Side-chain substitutions in a nanobody modelled against periplasmic beta-glucosidase

The target is a bacterial periplasmic beta-glucosidase, possibly a single domain of it: MSYTQFKFGNLRLEKSRIKTGGTTRVKVDVTNKGTRAGDEIVQLYIRDKVSSVTRPVKELKGFKRVSLKPKETKTVILDIGKEQLAFHNIDYKYVVEPGEFDIMVGNSSRDEDLLKTTLTVN

The starting nanobody, numbered sequentially along its chain, is: QVQLVESGGGLVQPRGSLRLSCAASGFTSSIIFMSWYRQAPGKEREMVSTIHIANGLTNYSDSVKGRFTISRDNAKNTVYLHMNSLKPEDTAVYYCNAHMEGGRPWGQGTQVTVSS

Computed backbone of the complex, before any changes:
Amino acid sequence: MSYTQFKFGNLRLEKSRIKTGGTTRVKVDVTNKGTRAGDEIVQLYIRDKVSSVTRPVKELKGFKRVSLKPKETKTVILDIGKEQLAFHNIDYKYVVEPGEFDIMVGNSSRDEDLLKTTLTVN
Amino acid sequence: QVQLVESGGGLVQPRGSLRLSCAASGFTSSIIFMSWYRQAPGKEREMVSTIHIANGLTNYSDSVKGRFTISRDNAKNTVYLHMNSLKPEDTAVYYCNAHMEGGRPWGQGTQVTVSS
């Protein structure tokens, strides 16, 4: 129930460069700007910037619910690994391929509601 | 008006199983997430599991991981909670909640009692 306003800031990756078998975590600070306690669903979207298939589209790859008292800030952490980065390639193998990925975090799928950073997979 | 109707609660033996259903109707905008919450006597309501309706991604509280499974049937606008290996501490009223643009409606709840 969103009777309060949440502010997302300080989006960062634990590692901004990983190998195809690697993992990282994305961190975001969420602040309840209002006077009421509330819950937020923190959503992780990922987009492969250079895809071997059609136009890249962001996809929801993870989420967490966070509860915040008025004026409280918490750091929310979401994992990024094979489950978040892999896709079926043209040979129908489920793999993580080298490339750059937009890592986007916010409270909706709309671009204006998402903070963005780049993950490089080598 | 959005309505969420839970069903499937009841009395069950320890290590037993139940399936809860939450049927959604009357919505004009898409439901983005559906969640199960539960509230035991004297405790605060807690999240049990959440599913993203469009793509099926799920999340579970630590207390139910490996025992409960959330699933969806989008054709019926229904979400299920499959509860296995039930314990007396799972005794609670279970509530369905929808996350949608324009609201966060709740169901009326269904009682689950695991006898000791």
């Amino acid at each position: 129930m969103s009777y309060t306003q949440f502010k997302f800031g300080n989006l960062r990756l634990e590692k901004s460069r990983i190998k195809t078998g690697g993992t990282t975590r994305v961190k975001v600070d969420v602040t309840n700007k209002g006077t009421r306690a509330g819950d937020e669903i923190v959503q992780l979207y990922i987009r492969d910037k250079v895809s071997s298939v059609t136009r890249p589209v962001k996809e929801l790859k993870g989420f967490k619910r966070v509860s915040l008292k008025p004026k409280e800030t918490k750091t929310v952490i979401l994992d990024i690994g094979k489950e978040q980065l892999a896709f079926h390639n043209i040979d129908y193998k489920y793999v993580v391929e080298p490339g750059e990925f937009d890592i986007m975090v916010g409270n909706s799928s709309r671009d204006e509601d998402l903070l963005k950073t780049t993950l490089t997979v080598n | 008006q959005v309505q969420l109707v839970e069903s499937g609660g009841g009395l069950v033996q320890p290590r037993g199983s139940l399936r809860l259903s939450c049927a959604a109707s009357g919505f004009t905008s898409s439901i983005i997430f559906m969640s199960w919450y539960r509230q035991a006597p004297g405790k605060e309501r807690e999240m049990v599991s959440t599913i993203h309706i469009a793509n099926g991604l799920t999340n579970y509280s630590d207390s139910v991981k490996g025992r409960f499974t959330i699933s969806r049937d989008n054709a019926k606008n229904t979400v299920y909670l499959h509860m296995n290996s039930l314990k007396p501490e799972d005794t609670a009223v279970y509530y369905c909640n929808a996350h949608m643009e324009g609201g966060r409606p709740w169901g009326q709840g269904t009682q689950v009692t695991v006898s000791s």

All structures and effects described here come from computational prediction, and none has been measured in the laboratory.

The first step, N55D in CDR2 of the binder, sharply decreases predicted affinity. N55 makes a hydrogen bond to the backbone of target L60, whereas the aspartate variant cannot be placed reliably on the target. Aspartate has nearly the same shape as asparagine but is charged and lacks its amide donor, so the donor may be what this site needs. The starting design is kept.

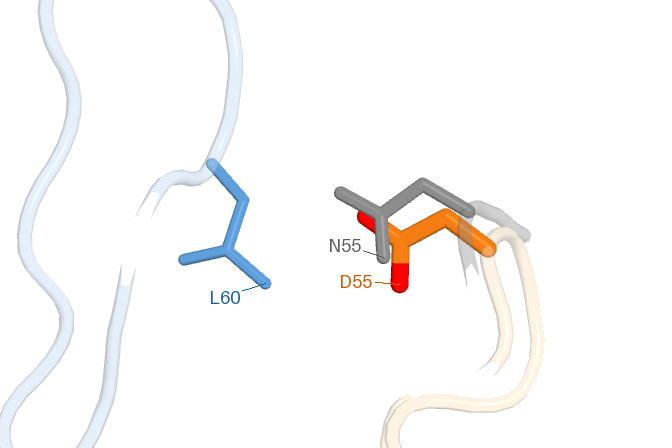
N55D beside target L60, with the old side chain in gray, the new one in orange and the target in blue. Only one of the repeated predictions is pictured each time, with dashes for its possible hydrogen bonds; a bond that most other predictions lack is treated as absent in the text.

With L57H, also in CDR2, the nanobody is expected to be a much weaker binder. L57 lies against the target strand at L60, K61, G62 and F63, and with histidine the model finds no convincing arrangement of the complex. A flat, polar ring is probably a poor replacement for leucine on this largely nonpolar patch.

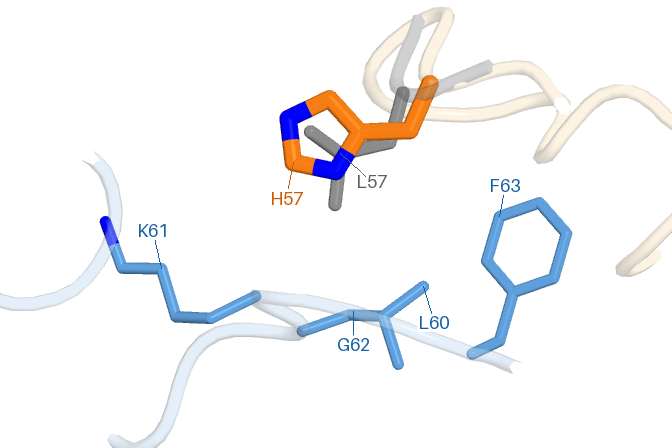
L57H with target L60, K61, G62 and F63.

L57R makes binding less likely, by the model. Arginine gains a hydrogen bond to the backbone of target L60, but of the surface that leucine covers it packs only against K61, bringing like charges together. Lost packing and repulsion plausibly outweigh the new bond.

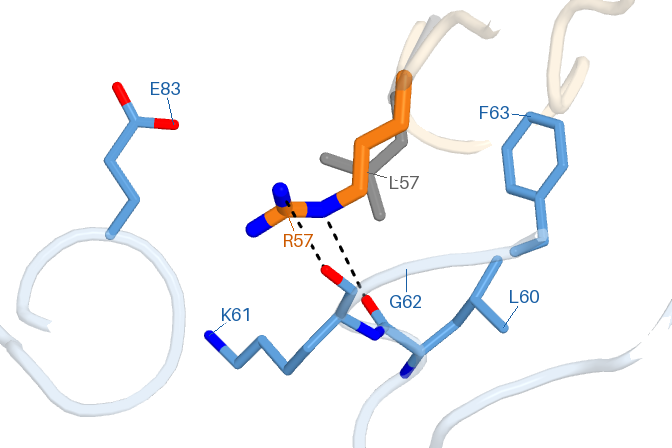
L57R with target L60, K61, G62, F63 and E83.

The paired CDR2 substitutions T50Q+N59S are predicted to be harmful. Both positions still rest against target F63, but the hydrogen bond from binder N59 to the F63 backbone is gone. Serine may be too short to reach it, although the larger glutamine at position 50 could also contribute.

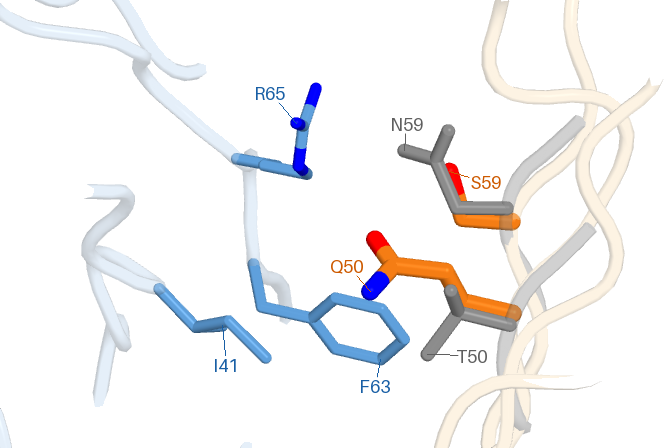
T50Q+N59S with target I41, F63 and R65.

Predicted affinity falls steeply with F33G in CDR1. The binder's phenyl ring contacts target I41, Q43, L60 and F63, spanning two stretches of strand, and without it no dependable complex emerges. Glycine presumably leaves this mostly hydrophobic surface uncovered and may also loosen the binder's backbone.

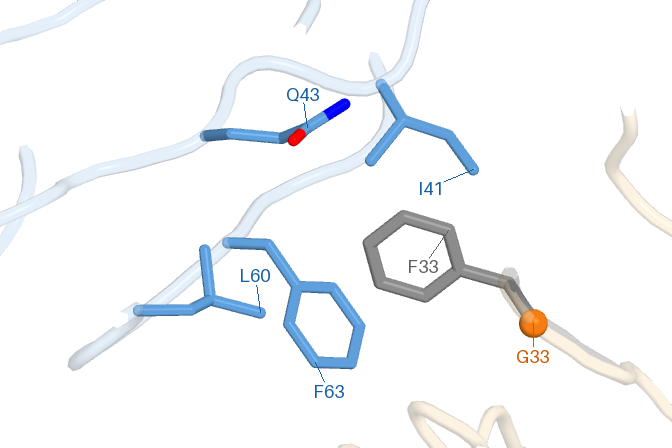
F33G laid onto the earlier design's pose, with target I41, Q43, L60 and F63.

L57Y is expected to give a far weaker binder. The fit of leucine along target L60 to F63 gives way to an uncertain placement of the whole nanobody. Tyrosine offers plenty of nonpolar surface, so the result suggests that size and shape matter here as well as hydrophobicity.

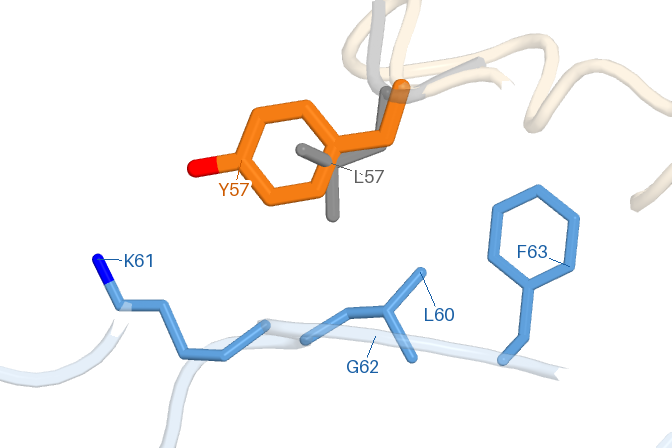
L57Y beside target L60, K61, G62 and F63.

S35V, in CDR1, leaves the design much less likely to bind, by the model. Binder S35 forms a hydrogen bond with target R65, while the valine variant has no well-defined binding mode. Either the missing hydroxyl or the added branched bulk could be responsible. The starting sequence remains the best design so far.

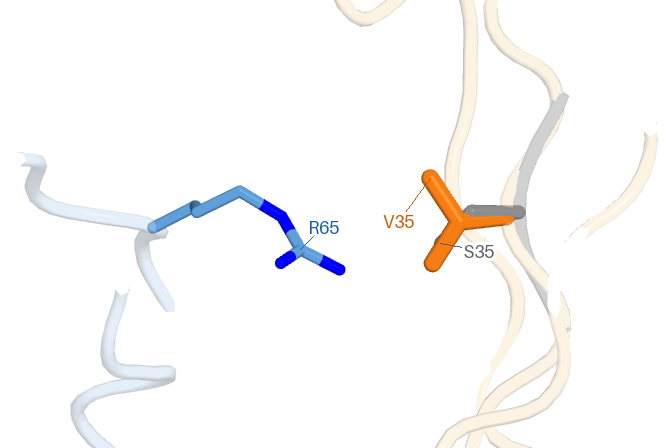
S35V superimposed on the earlier design's pose, with target R65.

In CDR3, E101G+R104A is predicted to be harmless, though it brings no gain and is not kept. Glycine gives up the salt bridge from binder E101 to target R110, and position 104 trades a glancing contact with target M1 for an equally faint one with Y3. The salt bridge therefore appears dispensable, unless the two substitutions offset each other.

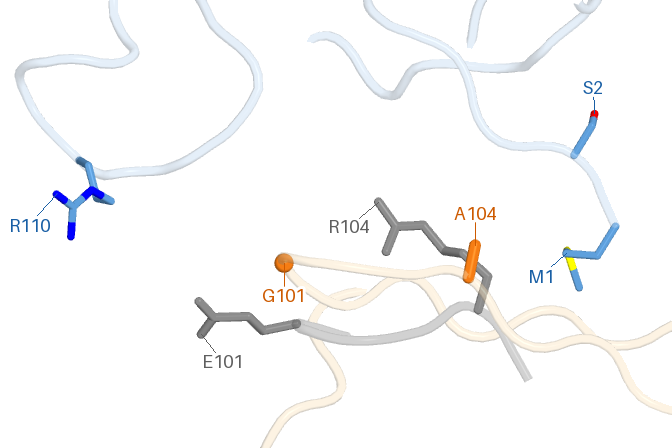
E101G+R104A with target M1, S2 and R110.

The next step, G102S+G103R in CDR3, increases predicted affinity. Neither position has a persistent contact with the target before or after, so their contacts do not explain the gain. Replacing two glycines may restrict the loop and help position its other residues, but neither substitution can be credited alone. Both are carried forward in the new best design so far.

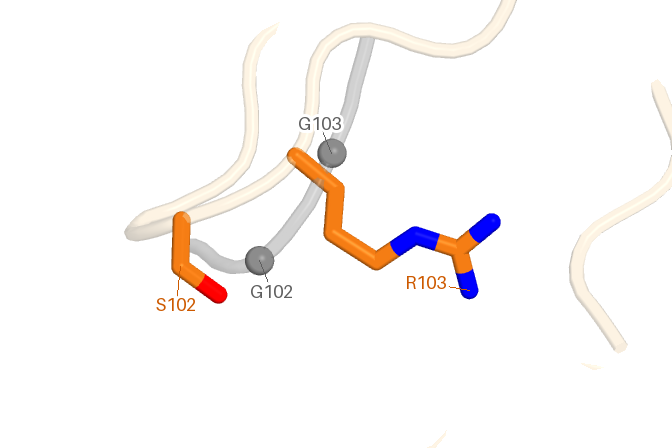
G102S+G103R, with no target residue close enough to be drawn.

On this background, L57I is expected to weaken binding. Isoleucine still meets target L60, K61 and F63 but no longer G62, and elsewhere binder W106 loses its contact with target M1. Since the two side chains are isomers, the likely issue is shape: isoleucine branches closer to the backbone and may lie less snugly along the strand.

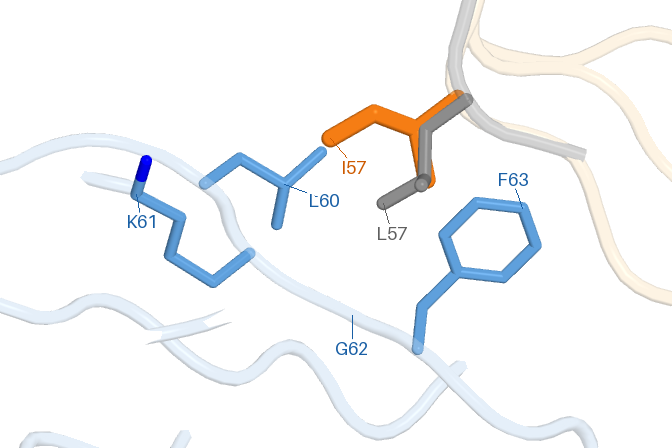
L57I with target L60, K61, G62 and F63.

N55S+E101R leaves predicted affinity essentially unchanged. S55 only grazes target L60, losing the backbone hydrogen bond. R101 lies against target R110, now a like charge, and forms a salt bridge with target D113. Gains and losses may cancel, but the bond at position 55 seems not to be essential, which suggests that the earlier aspartate suffers from its charge more than from the missing donor. The pair is not adopted.

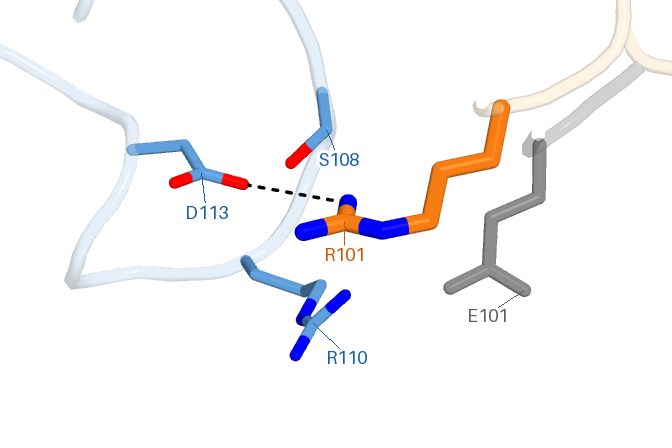
E101R with target S108, R110 and D113.

With F33L+T50V, the model makes binding far less likely. In the best design so far, F33 covers target I41, Q43, L60 and F63 while T50 adjoins F63, but the variant settles into no reliable position. Leucine may be too small to replace the aromatic ring, though its effect cannot be separated from that of the valine.

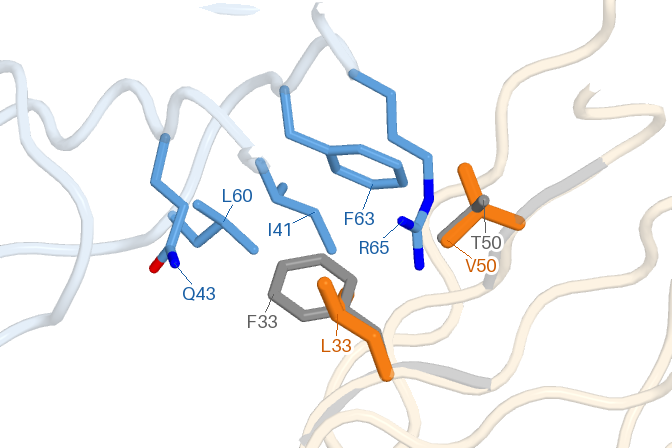
F33L+T50V laid onto the earlier design's pose, with target I41, Q43, L60, F63 and R65.

S102G+R104S decreases predicted affinity. Binder R104, which by now rests against target Y3, becomes a serine with no lasting contact, and the restored G102 only brushes Y3. The framework also loses contacts, from binder M47 to target R65 and from binder W106 to target M1. A more flexible loop, the lost arginine or both may underlie this wider loosening.

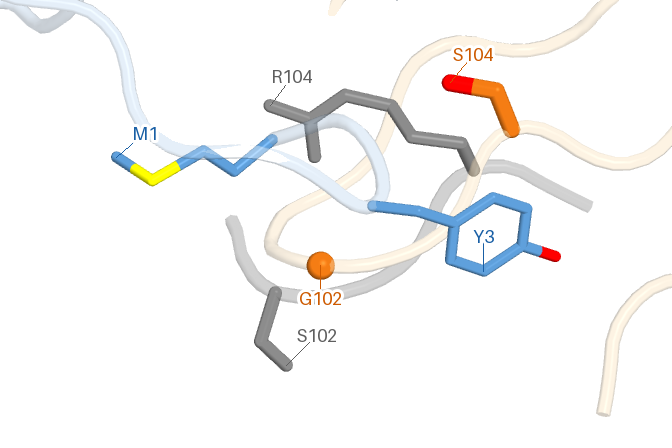
S102G+R104S with target M1 and Y3.

F33L+T58I is predicted to be very harmful. Binder T58 only skims target F63, in contrast to the broad contact made by F33, and again the variant cannot be positioned with confidence. F33L is never tested alone, but its presence in two severe losses points to the missing ring as the probable cause.

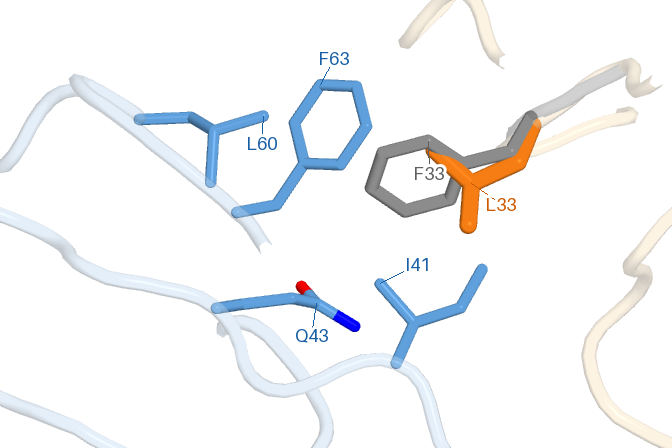
F33L superimposed on the earlier design's pose, with target I41, Q43, L60 and F63.

With H99Y in CDR3, the nanobody is expected to be a stronger binder. Histidine contacts only target I41, whereas tyrosine keeps that contact, lies against target E40 as well and forms a hydrogen bond with it. The longer side chain seems to suit a site where a hydrophobic residue adjoins an acidic one, offering a ring to the first and a hydroxyl to the second. H99Y joins G102S+G103R in the best design so far.

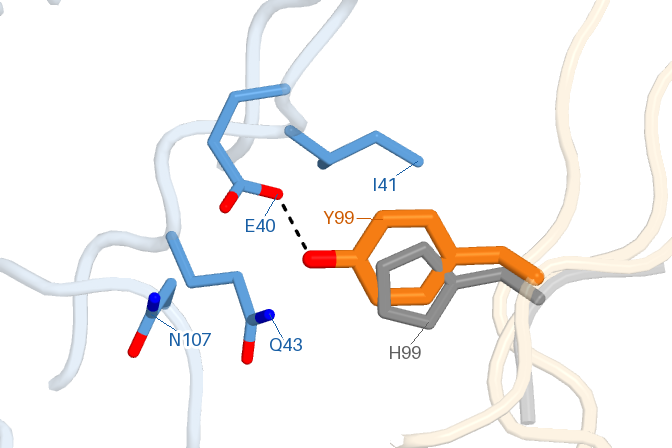
H99Y with target E40, I41, Q43 and N107.

Predicted affinity decreases with L57I+R104G. I57 keeps target K61 and F63 but loses L60 and G62. Glycine removes both the packing of binder R104 against target Y3 and the salt bridge it now makes with target E40. A new hydrogen bond from binder Y99 to the backbone of target N107 and a contact from binder R103 to Y3 apparently do not compensate. L57I is already unfavorable alone, so the share due to R104G is uncertain.

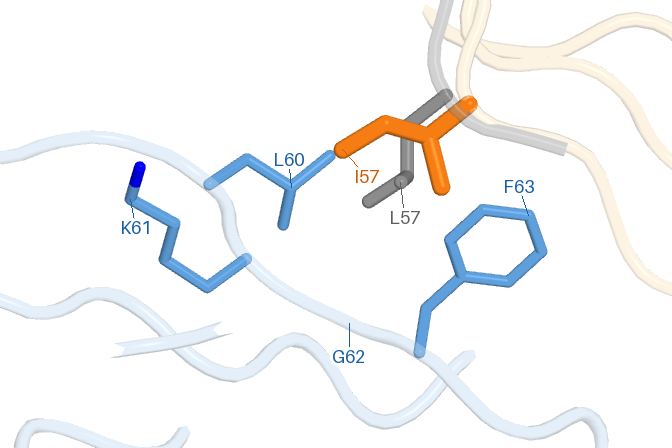
L57I beside target L60, K61, G62 and F63.

L57P+T58I makes the design much less likely to bind, by the model. The contact of leucine with target L60 to F63 shrinks to a slight touch of proline on F63, and position 58 remains marginal. Lost packing and the backbone constraint of proline are likely causes, although T58I is not tested separately.

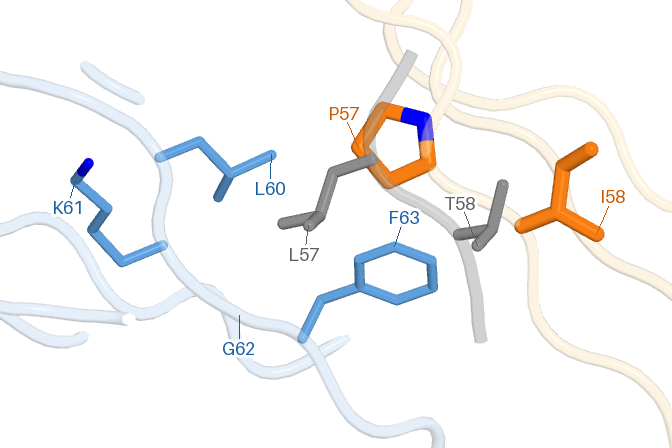
L57P+T58I with target L60, K61, G62 and F63.

The best design overall carries H99Y+G102S+G103R. It is expected to be a much stronger binder than the starting nanobody, although its interface is predicted with only moderate confidence. Its sequence is: QVQLVESGGGLVQPRGSLRLSCAASGFTSSIIFMSWYRQAPGKEREMVSTIHIANGLTNYSDSVKGRFTISRDNAKNTVYLHMNSLKPEDTAVYYCNAYMESRRPWGQGTQVTVSS

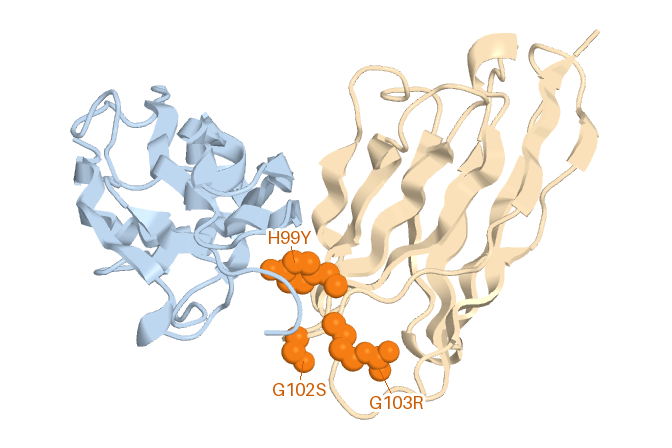
The final complex, with the target in pale blue, the binder in pale orange and the side chains of H99Y+G102S+G103R as orange spheres.

The predictions favor a binder that covers the target's strand surface at I41, Q43 and L60 to F63 with closely fitting side chains. On the binder, this means the aromatic ring of phenylalanine at position 33 and leucine at 57, which is preferred to every alternative tried, even isoleucine. Around them, T50 and N59 are best kept as a pair against target F63, with the asparagine bonding to its backbone. Position 55 appears to suit a neutral polar residue. Serine is preferred to valine at 35, though its hydrogen bond is not among the final contacts, where binder Y37 and M47 engage target R65.

The predicted gains lie in CDR3, with tyrosine at 99 reaching target E40 and I41, and serine and arginine together replacing the glycines at 102 and 103. In that loop R104 appears worth keeping for its contacts with target Y3 and E40, whereas the salt bridge from binder E101 to target R110 seems optional. The predictions argue against shrinking the side chain at 33, placing a negative charge at 55, or giving up the shape of leucine at 57, even in exchange for a new hydrogen bond.